The starting design is a 77-residue minibinder that lays its second and third helices against a largely helical surface of the transcriptional repressor NrdR.

Target sequence: MHCPFCNADDTKVIDSRLVGEGFQVRRRRQCVECNERFTTFEVAELIMPNVIKSNKIREPFNEDKLRNGIKRALEKRPVGLDAIEDAITRIKSKIRATGEREIPAKLIGNYVIEELKDLDKVAYIRFASVYFSFHDIEQFSNEIAKLQQK

Starting binder sequence: SPYGFDYTEADLRGMTNDELIALARRIFIQLIVMEKEFQKFFEDPNPDEKAKDELEDDENRLAGLVVMIKDILEARQ

From the second helix, Phe28 and Ile32 rest against the target's Ser129 and nearby nonpolar residues. The third helix runs from the target's charged Glu75, Lys76 and Arg126, past Val122 and Ile125, to Leu147. All structures and binding outcomes here are computed predictions, with no affinity measurements behind them. Each round modifies the working design, the best binder so far.

With R25W, F28A and A63R installed, the binder is predicted to be far inferior. No reliable binding pose emerges. The binder's Arg25 only grazes the target, but Phe28 lies against the target's Ala128, Ser129, Phe132 and Phe140, and Ala63 against Val122 and Ile125. A cavity at 28 or crowding at 63 could be responsible, though the round cannot separate the substitutions.

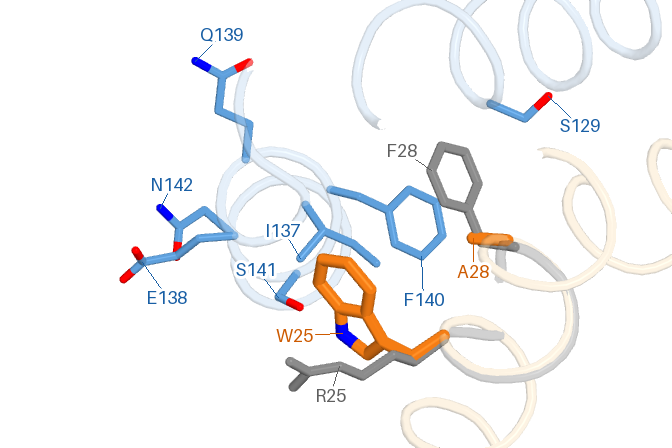
R25W and F28A near the target's Ser129, Ile137 and Phe140, overlaid on the earlier pose, with old side chains gray, new ones orange and target residues blue. These views use one predicted model apiece and draw its polar contacts as dashes; the text goes by what most predictions agree on, which may be fewer bonds.

Applied to the unchanged starting design, Q77N is predicted to be neutral for binding. The binder's terminal glutamine hydrogen-bonds to the target backbone at Leu147, whereas the shorter asparagine bonds at Lys150. One backbone partner seems as good as the other, and Gln77 stays.

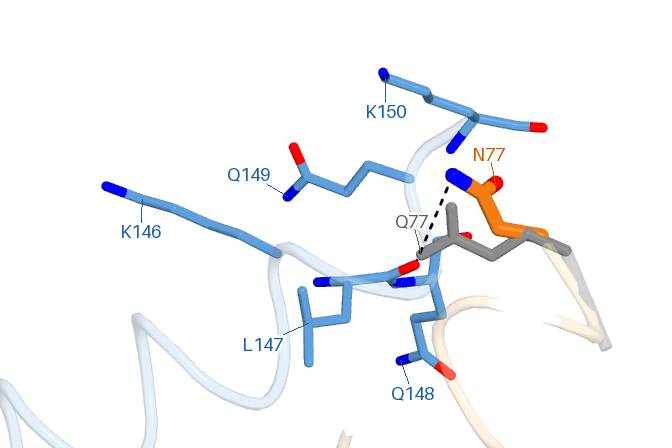
Q77N beside the target's Leu147, Gln149 and Lys150.

As far as predicted binding goes, E56N is beneficial. Glu56 puts a negative charge beside the target's Glu75. Asparagine probably helps by removing that repulsion and hydrogen-bonding to both the Glu75 backbone and the target's Arg126. The gain comes despite lost salt bridges from the binder's Glu35 and Asp53 to Arg72 and Lys76, respectively, and Asn56 enters the working design.

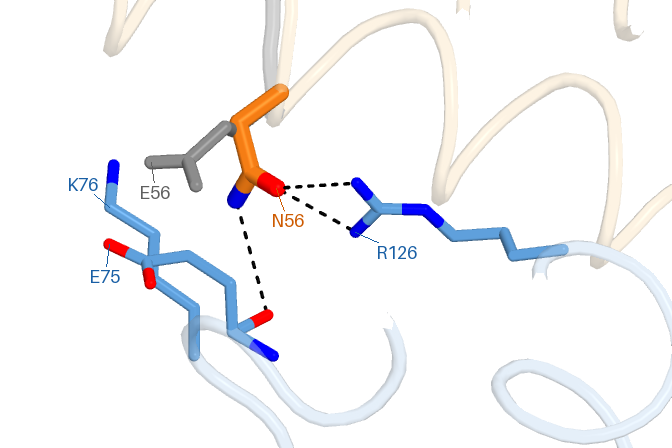
E56N with the target's Glu75, Lys76 and Arg126.

If F28L, I29L and D53N are introduced, binding is expected to stay about the same. Leu28 keeps only the target's Phe140 among its former partners, while Leu29 preserves contact with Phe134 and Ile137. Asn53 removes a negative charge near the target's Glu75, and the binder's Glu35 regains its salt bridge to Arg72. Losses and gains may cancel, and none of the substitutions is kept.

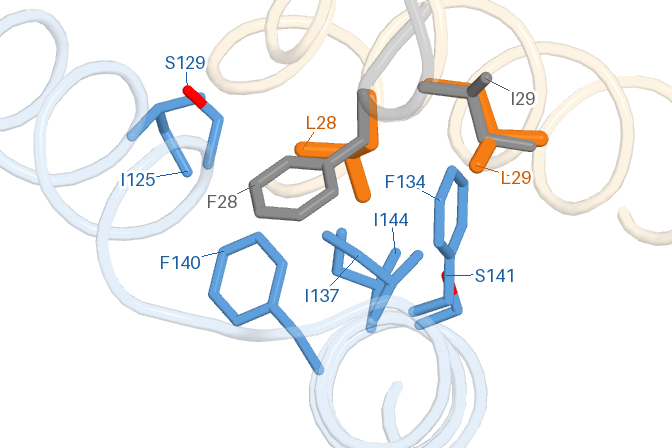
F28L and I29L facing the target's Phe134, Ile137 and Phe140.

Set against the working design, the D53F, E59Q and Q77N variant comes out even in predicted affinity. Phe53 removes the like charge near the target's Glu75 but hardly reaches the surface. Gln59 trades a salt bridge with the target's Arg126 for a hydrogen bond, and Asn77 gives up the backbone bond to Leu147. The working design stands.

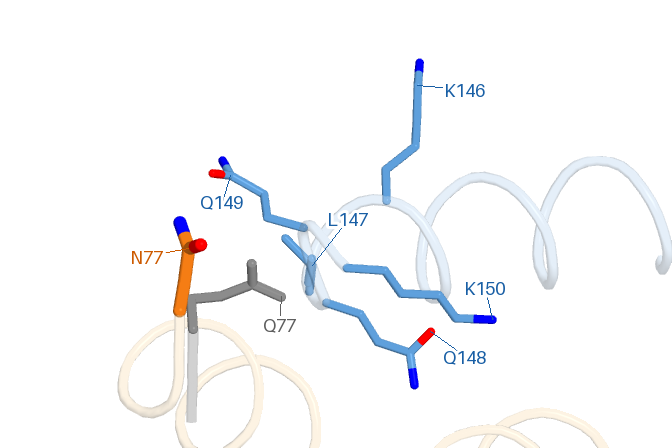
Q77N near the target's Leu147, Gln148 and Gln149.

With I32V, Q39N and N56Q installed, the model yields an inferior binder. The smaller Val32 loses the target's Phe134, although Asn39 gains a hydrogen bond to Arg72. Gln56 still touches the target's Glu75 but no longer bonds to its backbone or to Arg126, suggesting that amide length matters here. Either loss could explain the decline, and all three substitutions are dropped.

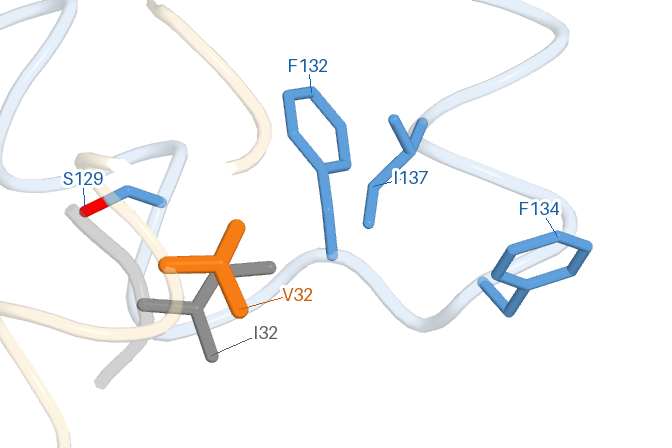
I32V beside the target's Ser129, Phe134 and Ile137.

Applied alone, E59L is predicted to be beneficial. Leucine gives up the salt bridge to the target's Arg126 but still lies against that residue, and the binder's Glu74 regains contact with Leu147. Arginine has a hydrocarbon stem, which leucine may cover with less cost in shed water than glutamate or glutamine. Leu59 is carried forward.

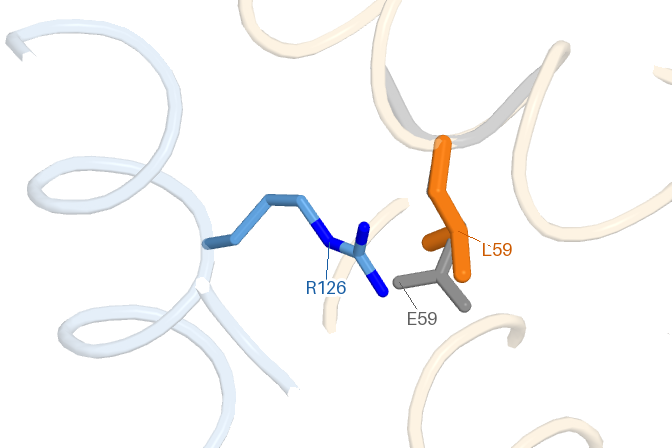
E59L against the target's Arg126.

For modelled binding, A63K is strongly detrimental. Alanine fits against the target's Val122 and Ile125, whereas lysine leaves no credible pose. A long, charged side chain probably cannot fit this close nonpolar contact, which would also account for the earlier variant carrying Arg63. Alanine is retained.

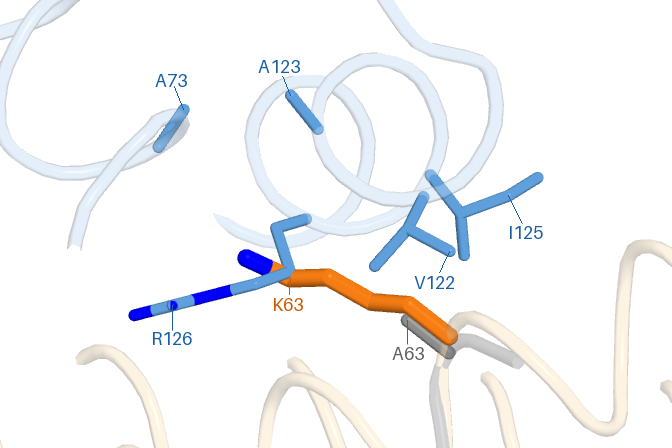
A63K overlaid on the earlier pose, near the target's Val122, Ile125 and Arg126.

If R25K is introduced, predicted binding stays about the same. Both side chains lean on the target's Ile137, presumably through their hydrocarbon stems. Contacts from the binder's Ile21 to Ile144 and from Glu74 to Leu147 lapse without evident cost, and Arg25 remains.

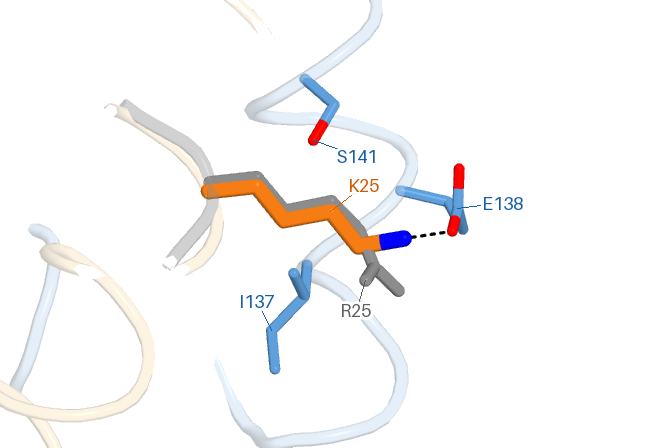
R25K near the target's Ile137, Glu138 and Ser141.

The computed affinity of the E74Q variant comes out level with the working design. Glu74 rests on the target's Leu147, while glutamine only brushes it. This contact seems to contribute little, and the substitution is not adopted.

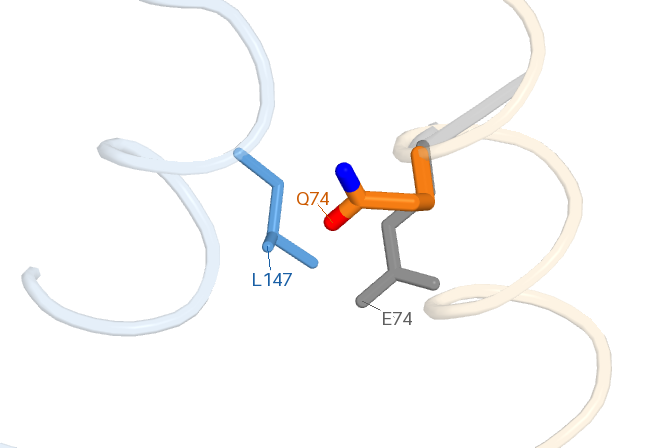
E74Q beside the target's Leu147.

With I21W installed, the binder is predicted to be equivalent. Tryptophan meets the same target residues as isoleucine: Ile144, Ala145 and Gln148. The binder's Val66, Lys70 and Gln77 lose contact with Phe140, Ile144 and Leu147, respectively, perhaps offsetting any benefit of the larger ring. Ile21 stays.

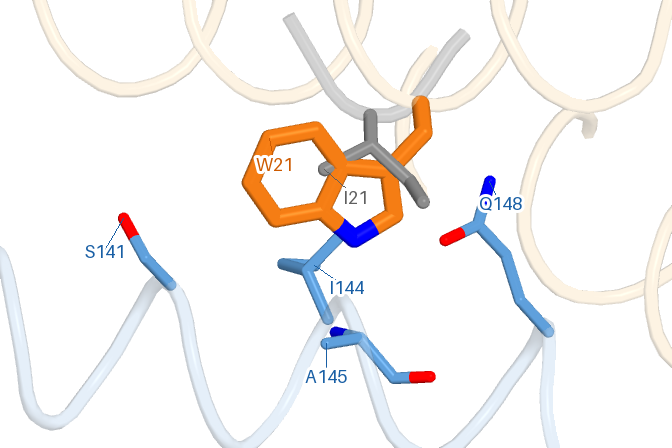
I21W against the target's Ile144, Ala145 and Gln148.

Applied to the working design, D71G is expected to be neutral. Glycine abolishes a salt bridge to the target's Lys121 and makes no lasting contact of its own. Ion pairs exposed to water often add little, which may be the case here. Asp71 is left in place.

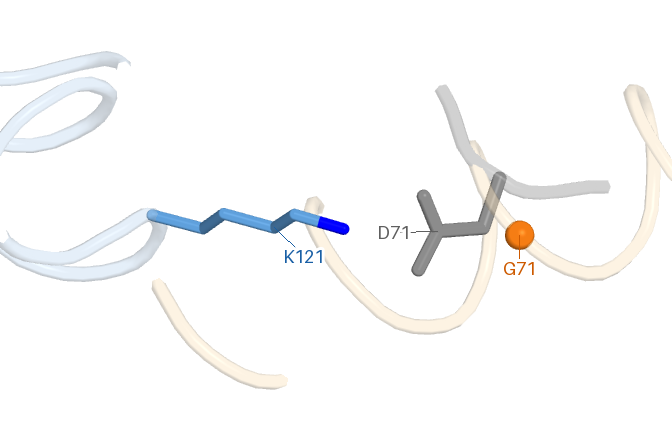
D71G opposite the target's Lys121.

As far as predicted binding goes, the combination of I29F, N60Y and V67Q is strongly detrimental. Asn60 hydrogen-bonds to the target's Glu75 backbone and Arg126 and touches Val122. Tyrosine keeps the Arg126 bond but reaches to the Ala73 backbone and Arg77 instead, and the binder's Asn56 also loses Glu75. Phe29 shifts from the target's Ile137 to Phe134, and the polar Gln67 from Val122 to Ile125. Disruption around Glu75 is a plausible cause, though no substitution is isolated, and all are discarded.

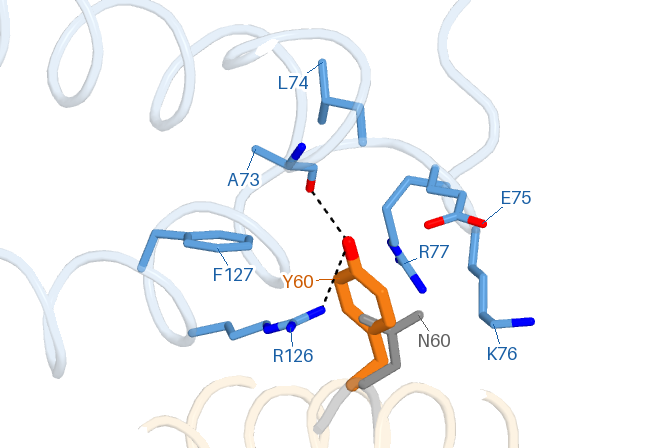
N60Y among the target's Ala73, Glu75, Arg77 and Arg126.

If F38Y, K70M and L73I are introduced, binding is predicted to improve. Met70 keeps lysine's contacts with the target's Ile144 and Leu147, and an uncharged chain should suit these nonpolar partners better. Ile73 adds Gln148 to its contact with Leu147, while Tyr38, like phenylalanine, only skims the target. The binder's Ile21 loses Ile144 and Gln148. Credit belongs to the set, and all three join the working design.

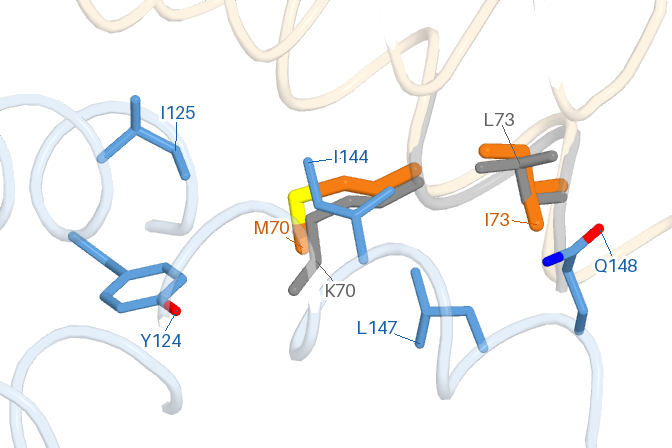
K70M and L73I beside the target's Ile144, Leu147 and Gln148.

In modelled affinity, the L31T variant comes out even. Leucine only grazes the target's Ile125 and Ser129, and threonine only Ser129, so there seems little to lose, although the binder's Phe28 slips off Phe132. Leu31 is kept.

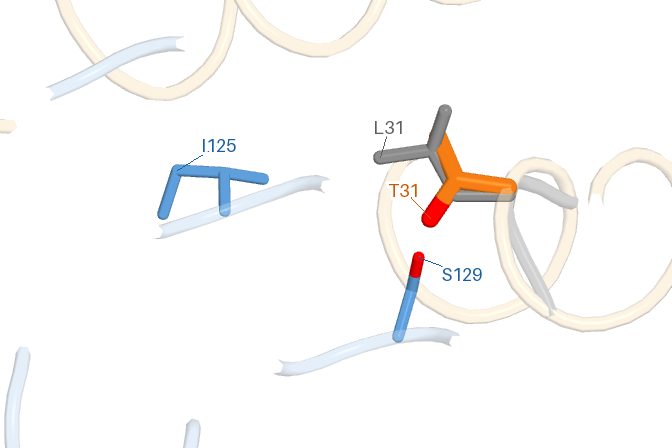
L31T near the target's Ile125 and Ser129.

With Q39E installed, the prediction is for an equivalent binder. A hydrogen bond to the target's Arg72 becomes a salt bridge, but the cost of stripping water from the new charge may cancel its attraction. Gln39 remains.

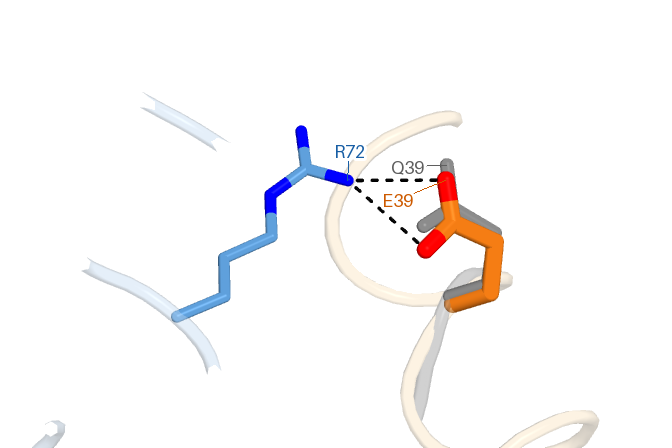
Q39E facing the target's Arg72.

Applied to this binder, A24L is predicted to be detrimental. Leucine presses on the target's Phe140 and Ile144, which alanine scarcely reaches. However, the binder's Asn17 loses its hydrogen bond to Gln148, Arg25 leaves Ile137 and Gln77 leaves Lys150. The added bulk may wedge the surfaces apart, and Ala24 is retained.

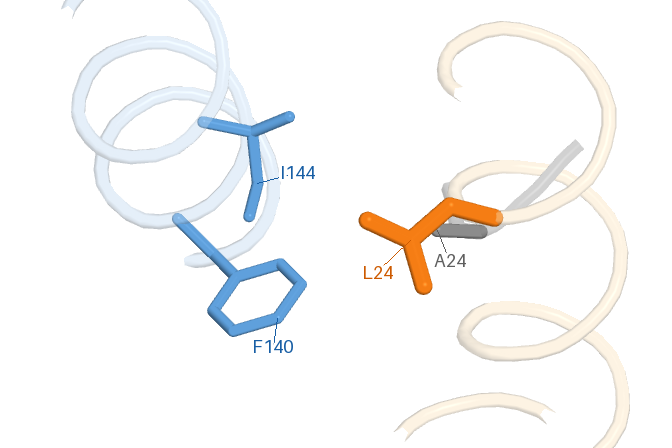
A24L against the target's Phe140 and Ile144.

The best design overall carries F38Y, E56N, E59L, K70M and L73I, and is predicted to bind far better than the starting design, with a confidently modelled interface.

Final binder sequence: SPYGFDYTEADLRGMTNDELIALARRIFIQLIVMEKEYQKFFEDPNPDEKAKDELNDDLNRLAGLVVMIMDIIEARQ

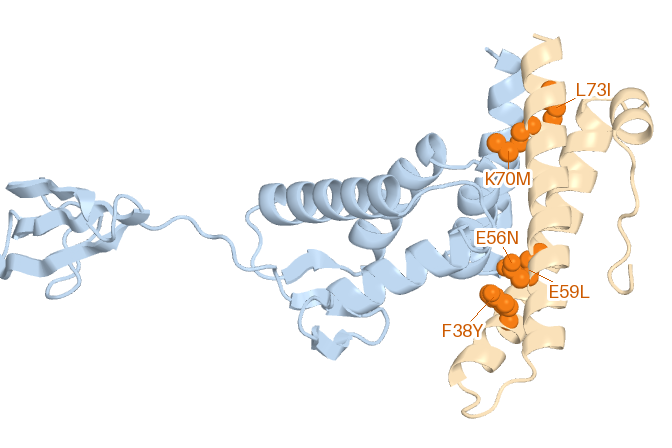
The final complex, with the target pale blue, the binder pale orange and side chains that differ from the start as orange spheres.

The predictions favor a binder that covers NrdR's nonpolar surface closely. Hydrophobic side chains at binder positions 28, 29 and 32 meet the target's Phe132, Phe134, Ile137 and Phe140, with leucine apparently tolerated at 28 and 29. Ala63, Val66 and Val67 cover the target's Val122 and Ile125, and methionine and isoleucine at 70 and 73, tested only alongside Tyr38, suit the region around Leu147. Near the target's Glu75 and Arg126, the models favor short neutral amides at binder positions 56 and 60 and leucine at 59. Added or removed salt bridges at 39 and 71 matter little, as do the changes tried at 21, 31, 74 and 77. The features to avoid are a long charged side chain at 63, extra bulk at 24, a negative charge at 56 and, less certainly, a large ring at 60.